Interviewer: The target is a bacterial diamine N-acetyltransferase, with this sequence: MVQNFETHRDSFTISTDQSRLDMPTVYDFLSRSYWAKTRPREYTDAAFANSLVFGIYEGERQIGMARVVTDYTIVAYLCDVFIHEDYRAHGLGKWLMQSMLDYPDLKHVRRWLLATDDAHGLYRQFGFEPLTDVEKWMQRLRPFPGE

The starting design is a 78-residue minibinder: MARPLSEKERRRLAKKAERIAKKALKKGSIKAIRKAINELREIIKIFARSGGLESKEAKRVSKLYYELHEALSKLRRR

In silico complex, binder last:
């Protein structure tokens, strides 16, 4: 059983307690993302219900999130990272990355994976690098209903 | 691995979710609504793991889930 994690910086909180998530806010963030604009709500609900989710909060207001698909030991796939546009110049992305990598339940993870169009500089600071031997990696894509 | 849900099973889960959400919204407390959210999250997992996520019943549960979260958000602002 995964324990809830919480850490604080000034007025901001990062927490894995899913009871704090504001799902209307999650849907709004995803609607403004380049990767999830067309994702059906029931898919988001199921994906979040089956993932480790870090929420970022100012008081009770949710201002960011990240979703981690993981077995807590070998692999972690980092996705759905979003910080509210008005809060992006506050170092919260770096703090989120540091908090996730320092989270005890993820400390043994051998391989972290992510895909990003525009945040390579952030992730490189935490040891992420472009895939070498890209041909070793394969995907099978199943479209959402209506795509 | 769970086997696919029958139509009857999907309808039963959706009606269960509806009863849970209606009761919590009528009571109107933060505690009752949080409990209902947790219960619907478990039902959502069942639809996902049984191949039922594209059903009209799963969409109905998702709508109820959204309504519970909206109600909780309003109560937290008071």
């Amino acid at each position: 059983m995964v324990q809830n994690f919480e850490t604080h910086r000034d007025s901001f909180t990062i927490s894995t307690d899913q009871s704090r998530l504001d799902m209307p806010t999650v849907y709004d963030f995803l609607s403004r993302s380049y990767w999830a604009k067309t994702r059906p709500r029931e898919y988001t609900d199921a994906a979040f219900a089956n993932s480790l989710v870090f929420g970022i909060y100012e008081g009770e207001r949710q201002i960011g999130m990240a979703r981690v698909v993981t077995d807590y030991t070998i692999v972690a796939y980092l996705c759905d990272v979003f910080i509210h546009e008005d809060y992006r110049a506050h170092g919260l992305g770096k703090w989120l990355m540091q908090s996730m990598l320092d989270y005890p339940d993820l400390k043994h993870v051998r391989r972290w994976l992510l895909a990003t169009d525009d945040a390579h500089g952030l992730y490189r600071q935490f040891g992420f690098e472009p895939l070498t031997d890209v041909e070793k990696w394969m995907q099978r894509l199943r479209p959402f209903p209506g795509e | 691995m769970a086997r696919p849900l029958s139509e009857k099973e999907r309808r039963r889960l959706a009606k269960k979710a509806e009863r849970i959400a209606k009761k919590a919204l009528k009571k109107g407390s933060i505690k009752a609504i949080r409990k209902a959210i947790n219960e619907l999250r478990e039902i959502i997992k069942i639809f996902a793991r049984s191949g039922g996520l594209e059903s009209k019943e799963a969409k109905r549960v998702s709508k109820l889930y959204y309504e519970l979260h909206e109600a909780l958000s309003k109560l937290r602002r008071r």

Where do they meet?

Designer: On a mostly helical patch of the target, spanning Gln18 to Tyr27 and Arg41 to Asn50, with Glu60 and Pro145 in loops. The binder presents its second and third helices and the loop between them. All structures and binding verdicts here are computed, with no experiment behind them.

Interviewer: What happens with R41K, K45R and A58Y?

Designer: That design is a poorer predicted binder, so the start remains the template. Binder Lys41 still rests on target Ala49, while the new Arg45 and Tyr58 hydrogen-bond to the backbones of target Ala49 and Glu42. Lost packing against target Tyr43 and Pro24 may outweigh those bonds.

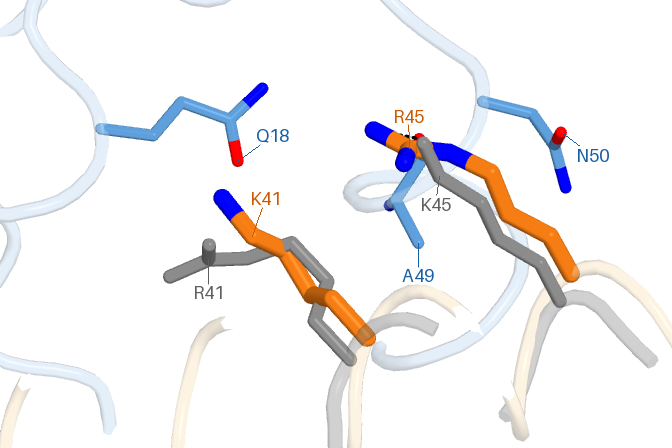
K45R and R41K near target Gln18, Ala49 and Asn50, with old side chains gray, new ones orange and target residues blue. Throughout, dashed lines are the polar contacts of just the one model drawn; the text counts only contacts that most of the models share.

Interviewer: And E54N, S62V and Y66H?

Designer: A far poorer predicted binder, with no reliable pose to inspect. In the template, binder Glu54 hydrogen-bonds to target Tyr43, binder Ser62 to target Arg41 and Asp45, and binder Tyr66 lies against target Pro24, Tyr27 and Arg41. Valine cannot make serine's side-chain bonds, but any of the three could be responsible.

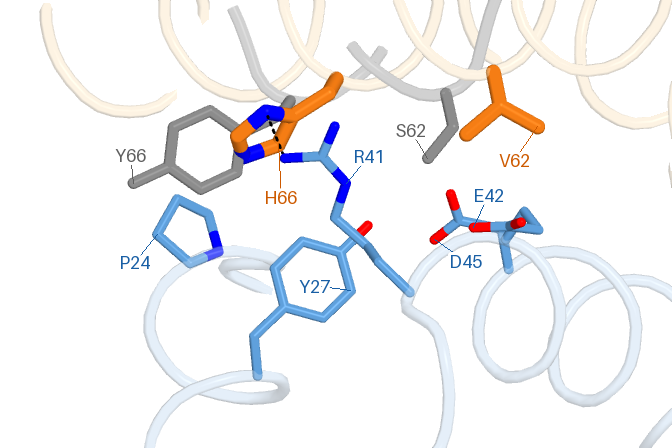
Y66H and S62V with target Pro24, Tyr27, Arg41, Glu42 and Asp45.

Interviewer: What about K59H and K63D in the third helix?

Designer: They give a better predicted binder, which becomes the template. Binder Lys59 only packs on target Glu42, whereas histidine also hydrogen-bonds to it. Binder Lys63 grazes target Arg41, positive beside positive, and aspartate turns that into a salt bridge. Binder Arg76 also pairs with target Glu60. Better polar matching plausibly explains the gain.

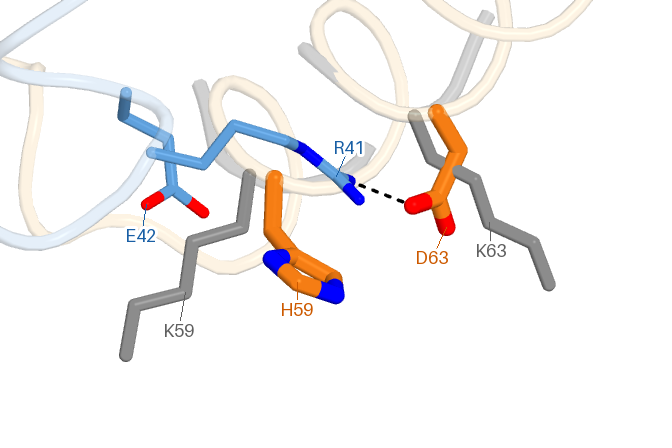
K59H and K63D beside target Arg41 and Glu42.

Interviewer: How do I37L, E54D and S73R fare?

Designer: The result is a better predicted binder, and all three carry forward. Binder Ser73 hardly reaches target Asp22, but the long, positive arginine forms a salt bridge there and hydrogen-bonds to target Thr25. That may offset the shorter Asp54, which keeps its bond to target Tyr43 but loses packing and a salt bridge to target Arg142. Binder position 37 has no steady contact either way.

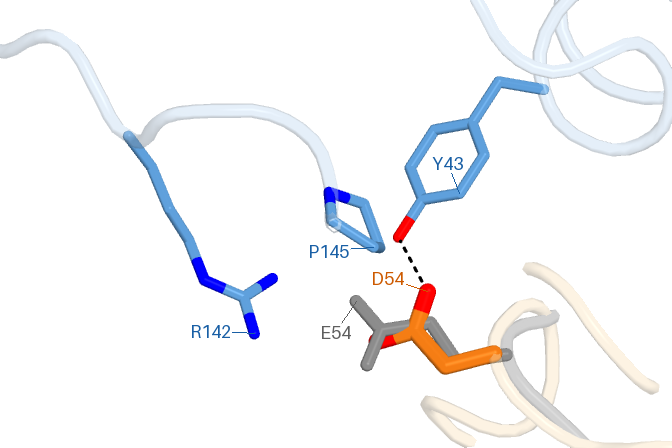
E54D with target Tyr43, Arg142 and Pro145.

Interviewer: Take R41I, D63N and R76E.

Designer: This is a poorer predicted binder than the template. Binder Glu76 replaces a salt bridge to target Glu60 with a like charge, a likely penalty. Binder Ile41 loses target Gln18 and only brushes Ala49, while binder Asn63 holds target Arg41 by a hydrogen bond instead of a salt bridge.

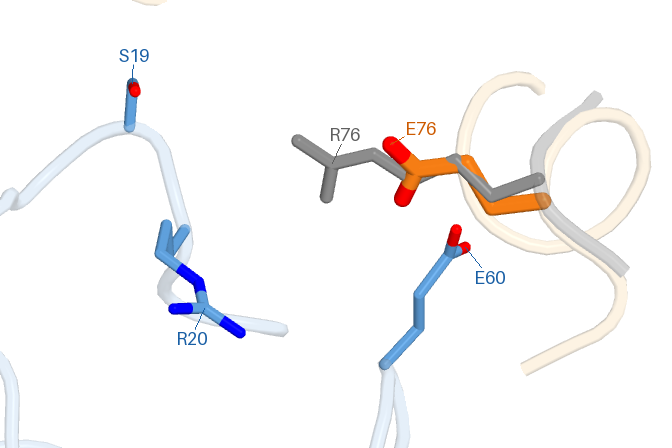
R76E near target Ser19, Arg20 and Glu60.

Interviewer: What of I44V with L53E?

Designer: They make a far poorer predicted binder. Binder Val44 keeps isoleucine's contacts with target Asp45 and Ala46. In the loop, binder Leu53 covers target Glu42, Tyr43 and Ala46, but glutamate keeps only Tyr43, and neighboring Asp54 loses its hydrogen bond. That patch seems to suit a nonpolar side chain.

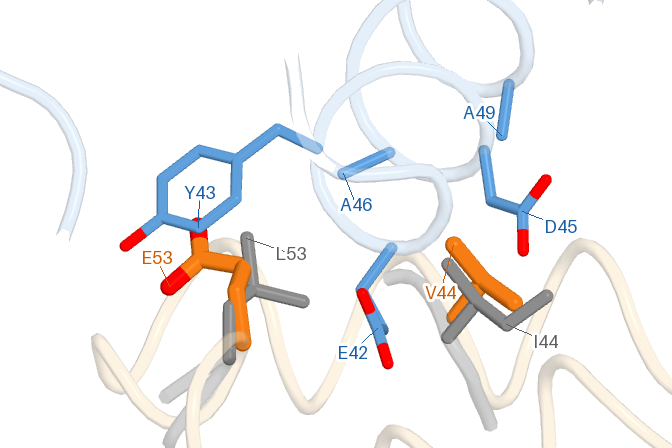
L53E and I44V with target Glu42, Tyr43, Asp45, Ala46 and Ala49.

Interviewer: And R34H, S62F and R73H?

Designer: The design comes out a far poorer predicted binder. Binder Phe62 packs on target Glu42 and Asp45 but has no hydroxyl for serine's hydrogen bonds. Binder His73 bonds to target Asp22, without the salt bridge or the link to Thr25. A new bond from binder His34 to the target's Ser19 backbone apparently cannot compensate.

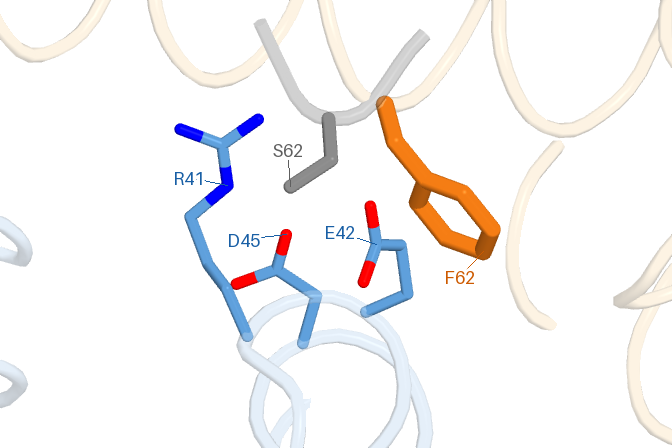
S62F beside target Arg41, Glu42 and Asp45.

Interviewer: How about R41Y, K45I and R76H?

Designer: Together they yield a far poorer predicted binder. Binder Tyr41 gains a bond to the backbone of target Ala49 but loses Gln18. Binder Ile45 loses target Asn50, and His76 has no steady contact, giving up target Ser19 and Glu60. The long, flexible originals may reach these polar partners more easily.

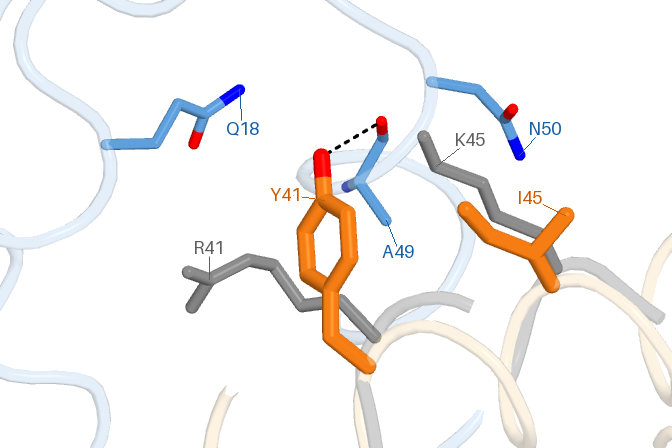
R41Y and K45I near target Gln18, Ala49 and Asn50.

Interviewer: Suppose the mutations are L53Y, S62K and Y66H.

Designer: Then it is a far poorer predicted binder, and its placement is too uncertain to read contacts from. Binder Leu53's packing, Ser62's hydrogen bonds and Tyr66's contact with target Pro24 and Tyr27 are all at stake. Lysine might crowd and repel target Arg41, though that is conjecture.

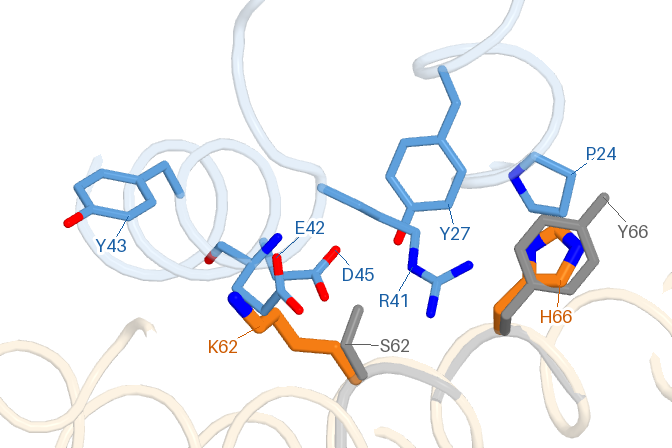
S62K and Y66H, laid onto the earlier design's pose, with target Pro24, Tyr27, Arg41, Glu42, Tyr43 and Asp45.

Interviewer: What do D63N and L72A do?

Designer: They produce a better predicted binder and join the template. Binder Asn63 trades the salt bridge to target Arg41 for a hydrogen bond, and Ala72 drops leucine's faint touch on target Ser19. Binder Asp54 gains packing on target Tyr43, while His59 loses packing on Glu42. These contacts don't explain the improvement. D63N also appears in an earlier, poorer design, so its own effect is unclear.

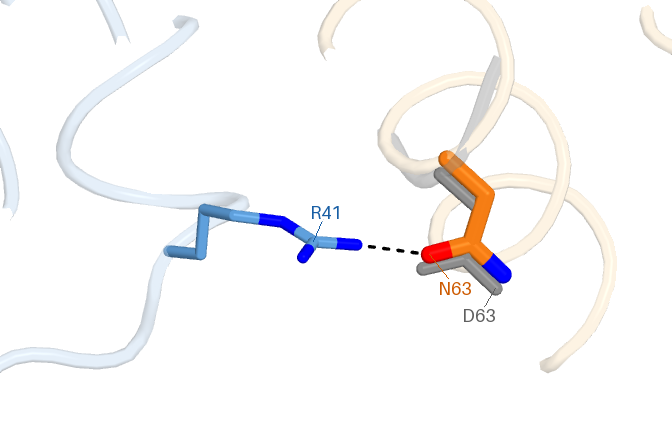
D63N beside target Arg41.

Interviewer: And L53R, D54T and R73M?

Designer: That combination is a far poorer predicted binder. Binder Arg53 keeps only target Tyr43 of leucine's three partners, and Thr54 loses the Tyr43 hydrogen bond and the Pro145 contact. Binder Met73 reaches target Asp22 but, being uncharged, cannot form the salt bridge, and the Thr25 bond goes too.

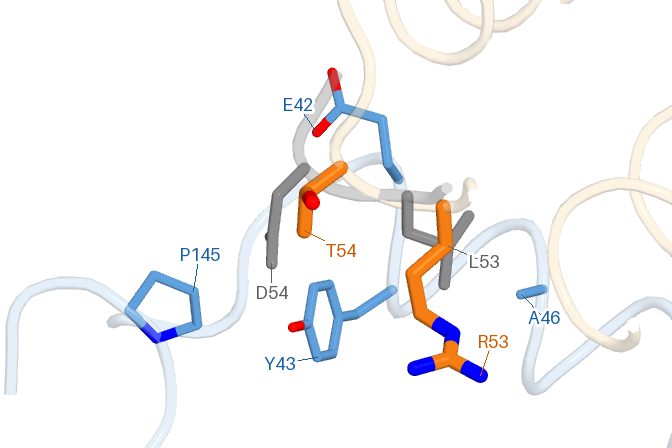
L53R and D54T with target Glu42, Tyr43, Ala46 and Pro145.

Interviewer: Where do S62I and E70R lead?

Designer: To a far poorer predicted binder. Binder Ile62 packs on target Arg41, Glu42 and Asp45 without hydrogen-bonding, which probably leaves those charges poorly satisfied. Binder Arg70 scarcely meets target Pro24, where glutamate packs, and binder Asp54 ends up near the like charge of target Glu42.

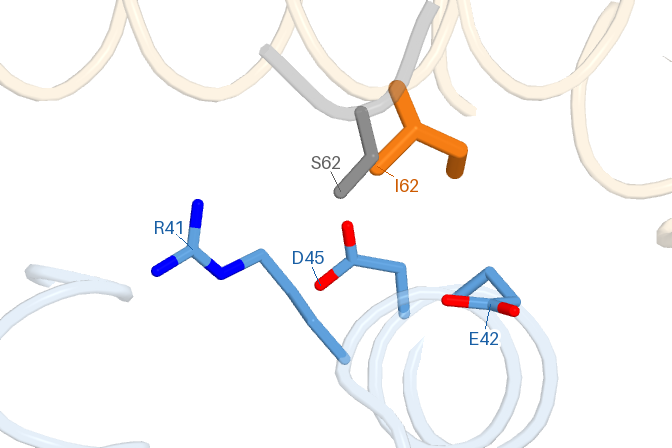
S62I with target Arg41, Glu42 and Asp45.

Interviewer: What about E70K with R76E?

Designer: The pair makes a poorer predicted binder. Binder Lys70 largely loses the packing on target Pro24, and Glu76 puts a negative charge beside target Glu60 in place of arginine's contact, presumably causing repulsion. Contacts with target Gln18 and Ser19 also disappear.

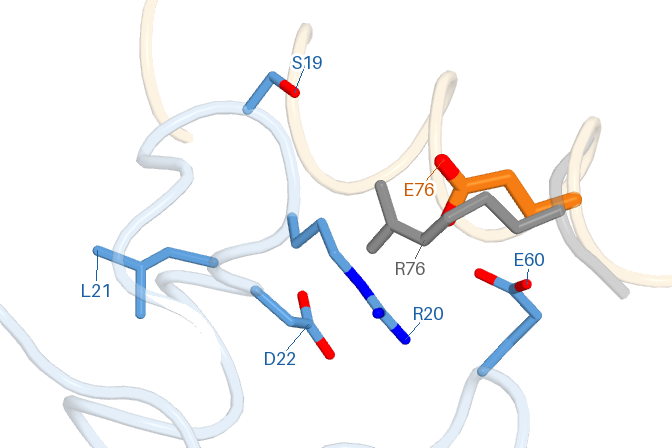
R76E near target Ser19 to Asp22 and Glu60.

Interviewer: Consider K45L, A58R and Y65N.

Designer: A far poorer predicted binder results. Binder Leu45 keeps lysine's contacts with target Ala49 and Asn50, and Arg58 adds packing on target Glu42. However, the small Asn65 loses the tyrosine ring's packing on target Met23 and Asp45, and the binder's loop loosens from target Tyr43 and Ala46. Those losses are the likelier cause.

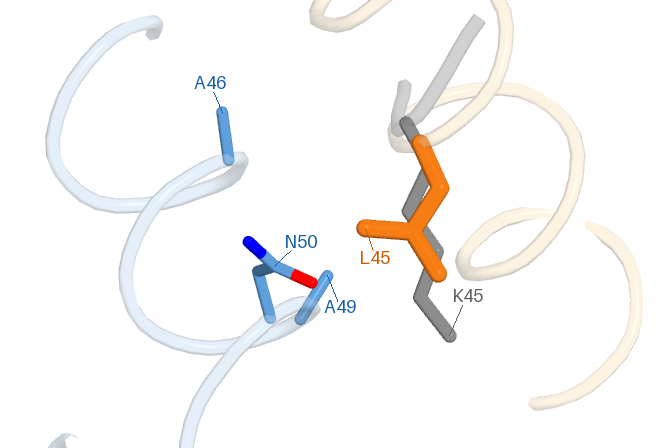
K45L beside target Ala46, Ala49 and Asn50.

Interviewer: How does I44N with L53I compare?

Designer: It is a poorer predicted binder, despite a salt bridge from binder Asp54 to target Arg142. Both mutated positions lose target Ala46. Asparagine is a polar substitute beside that methyl group, and isoleucine branches differently from leucine, so shape may matter along with hydrophobicity.

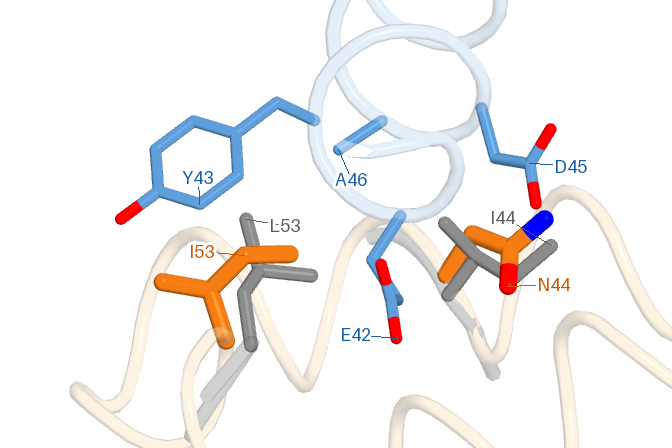
L53I and I44N with target Glu42, Tyr43, Asp45 and Ala46.

Interviewer: And K45R with R73Y?

Designer: Those give a poorer predicted binder. Binder Arg45 keeps its packing and adds a bond to the backbone of target Ala49. Binder Tyr73 gives up the salt bridge to target Asp22 and the bond to Thr25, which looks like the greater change.

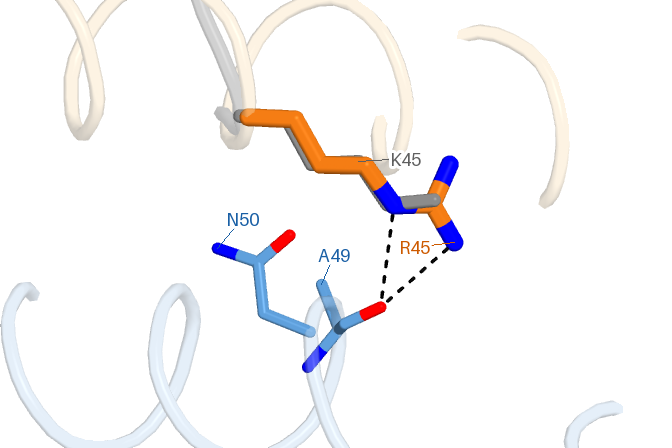
K45R near target Ala49 and Asn50.

Interviewer: What follows from L53G, D54E and H59Y?

Designer: A far poorer predicted binder. Binder Glu54 keeps aspartate's contacts and adds a salt bridge to target Arg142. But Gly53 has no side chain to cover target Glu42, Tyr43 and Ala46, and binder Tyr59 loses histidine's bond to target Glu42. The extra charge pair seems too little to make up for that.

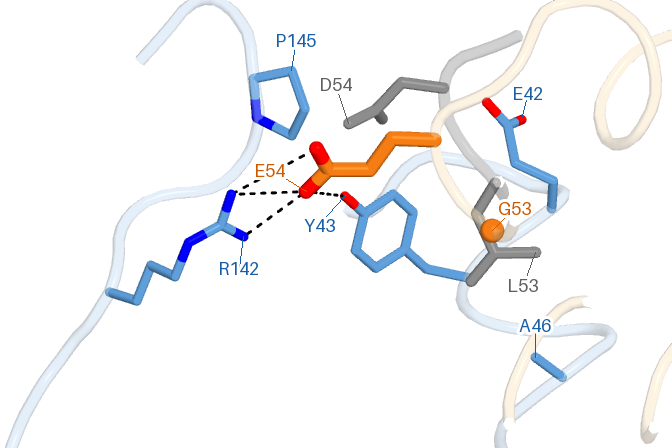
D54E and L53G with target Glu42, Tyr43, Ala46, Arg142 and Pro145.

Interviewer: How about R41I and R76H?

Designer: The design is a far poorer predicted binder. Binder Ile41 keeps target Ala49 but loses Gln18, and His76 still packs on target Glu60. So small a contact change doesn't explain the drop, although removing two positive charges may matter.

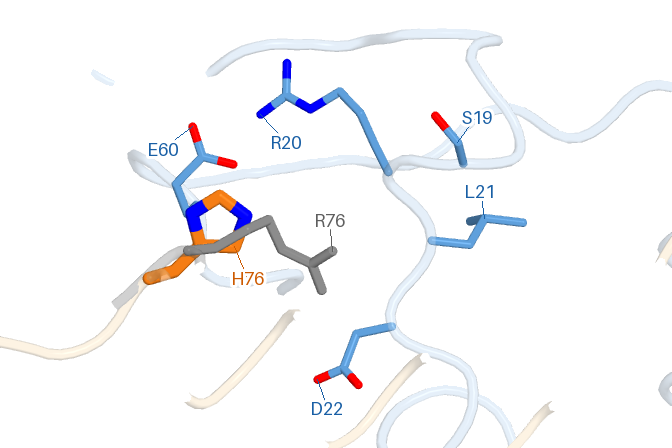
R76H near target Ser19 to Asp22 and Glu60.

Interviewer: And R41K, N63E and R76Q?

Designer: That one is a far poorer predicted binder. Binder Lys41 hydrogen-bonds to target Gln18 and still packs on Ala49. Binder Glu63 loses asparagine's bond to target Arg41 despite its opposite charge, suggesting that geometry counts, and binder Gln76 hardly reaches target Glu60.

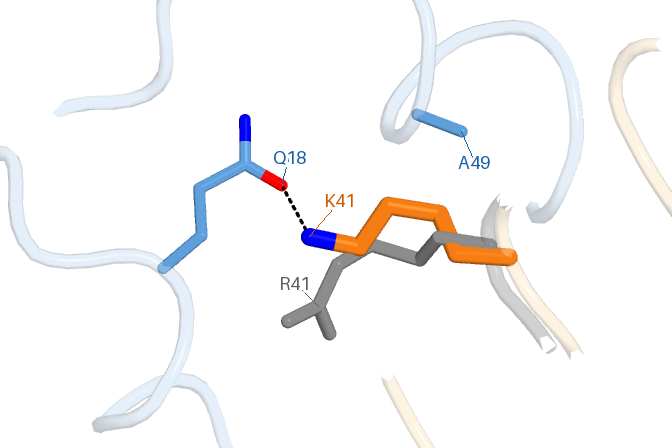
R41K beside target Gln18 and Ala49.

Interviewer: Which design is best overall?

Designer: The template carrying I37L, E54D, K59H, K63N, L72A and S73R. It is a far better predicted binder than the start, with a confidently modelled interface: MARPLSEKERRRLAKKAERIAKKALKKGSIKAIRKALNELREIIKIFARSGGLDSKEAHRVSNLYYELHEAARKLRRR

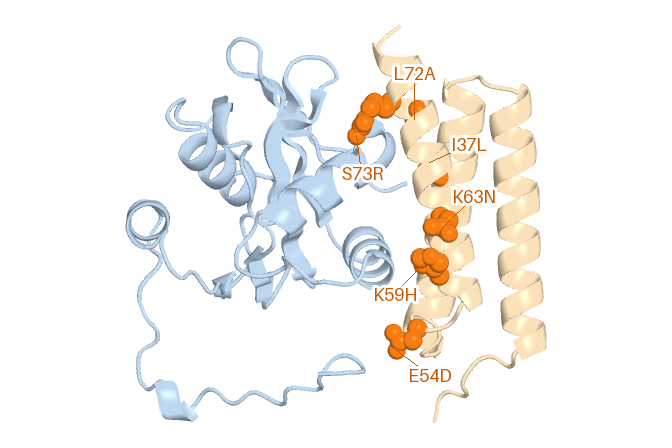
The final complex, with the target pale blue, the binder pale orange and side chains that differ from the start as orange spheres.

Interviewer: What does this target want from a binder?

Designer: Mutations always come in groups here, so each preference is an inference. The predictions favor nonpolar Ile44 and Leu53 on the binder over target Ala46, with Asp54 bonding to target Tyr43. They favor aromatic Tyr65 and Tyr66 against target Met23, Pro24 and Tyr27, supported by binder His69 and Glu70.

Against the target's charged Arg41, Glu42 and Asp45, they favor hydrogen-bonding side chains on the binder: a small Ser62, with His59 and Asn63. Long, positive side chains suit the edges, with binder Arg73 at target Asp22 and Thr25, Arg76 at target Glu60, and Arg41 and Lys45 over target Ala49.

The things to avoid in the binder are a larger or nonpolar residue at 62, a replacement for Leu53 or any of those three arginines, and especially an acid facing target Glu60. Extra hydrogen bonds or salt bridges are not favored when they come at the cost of these contacts.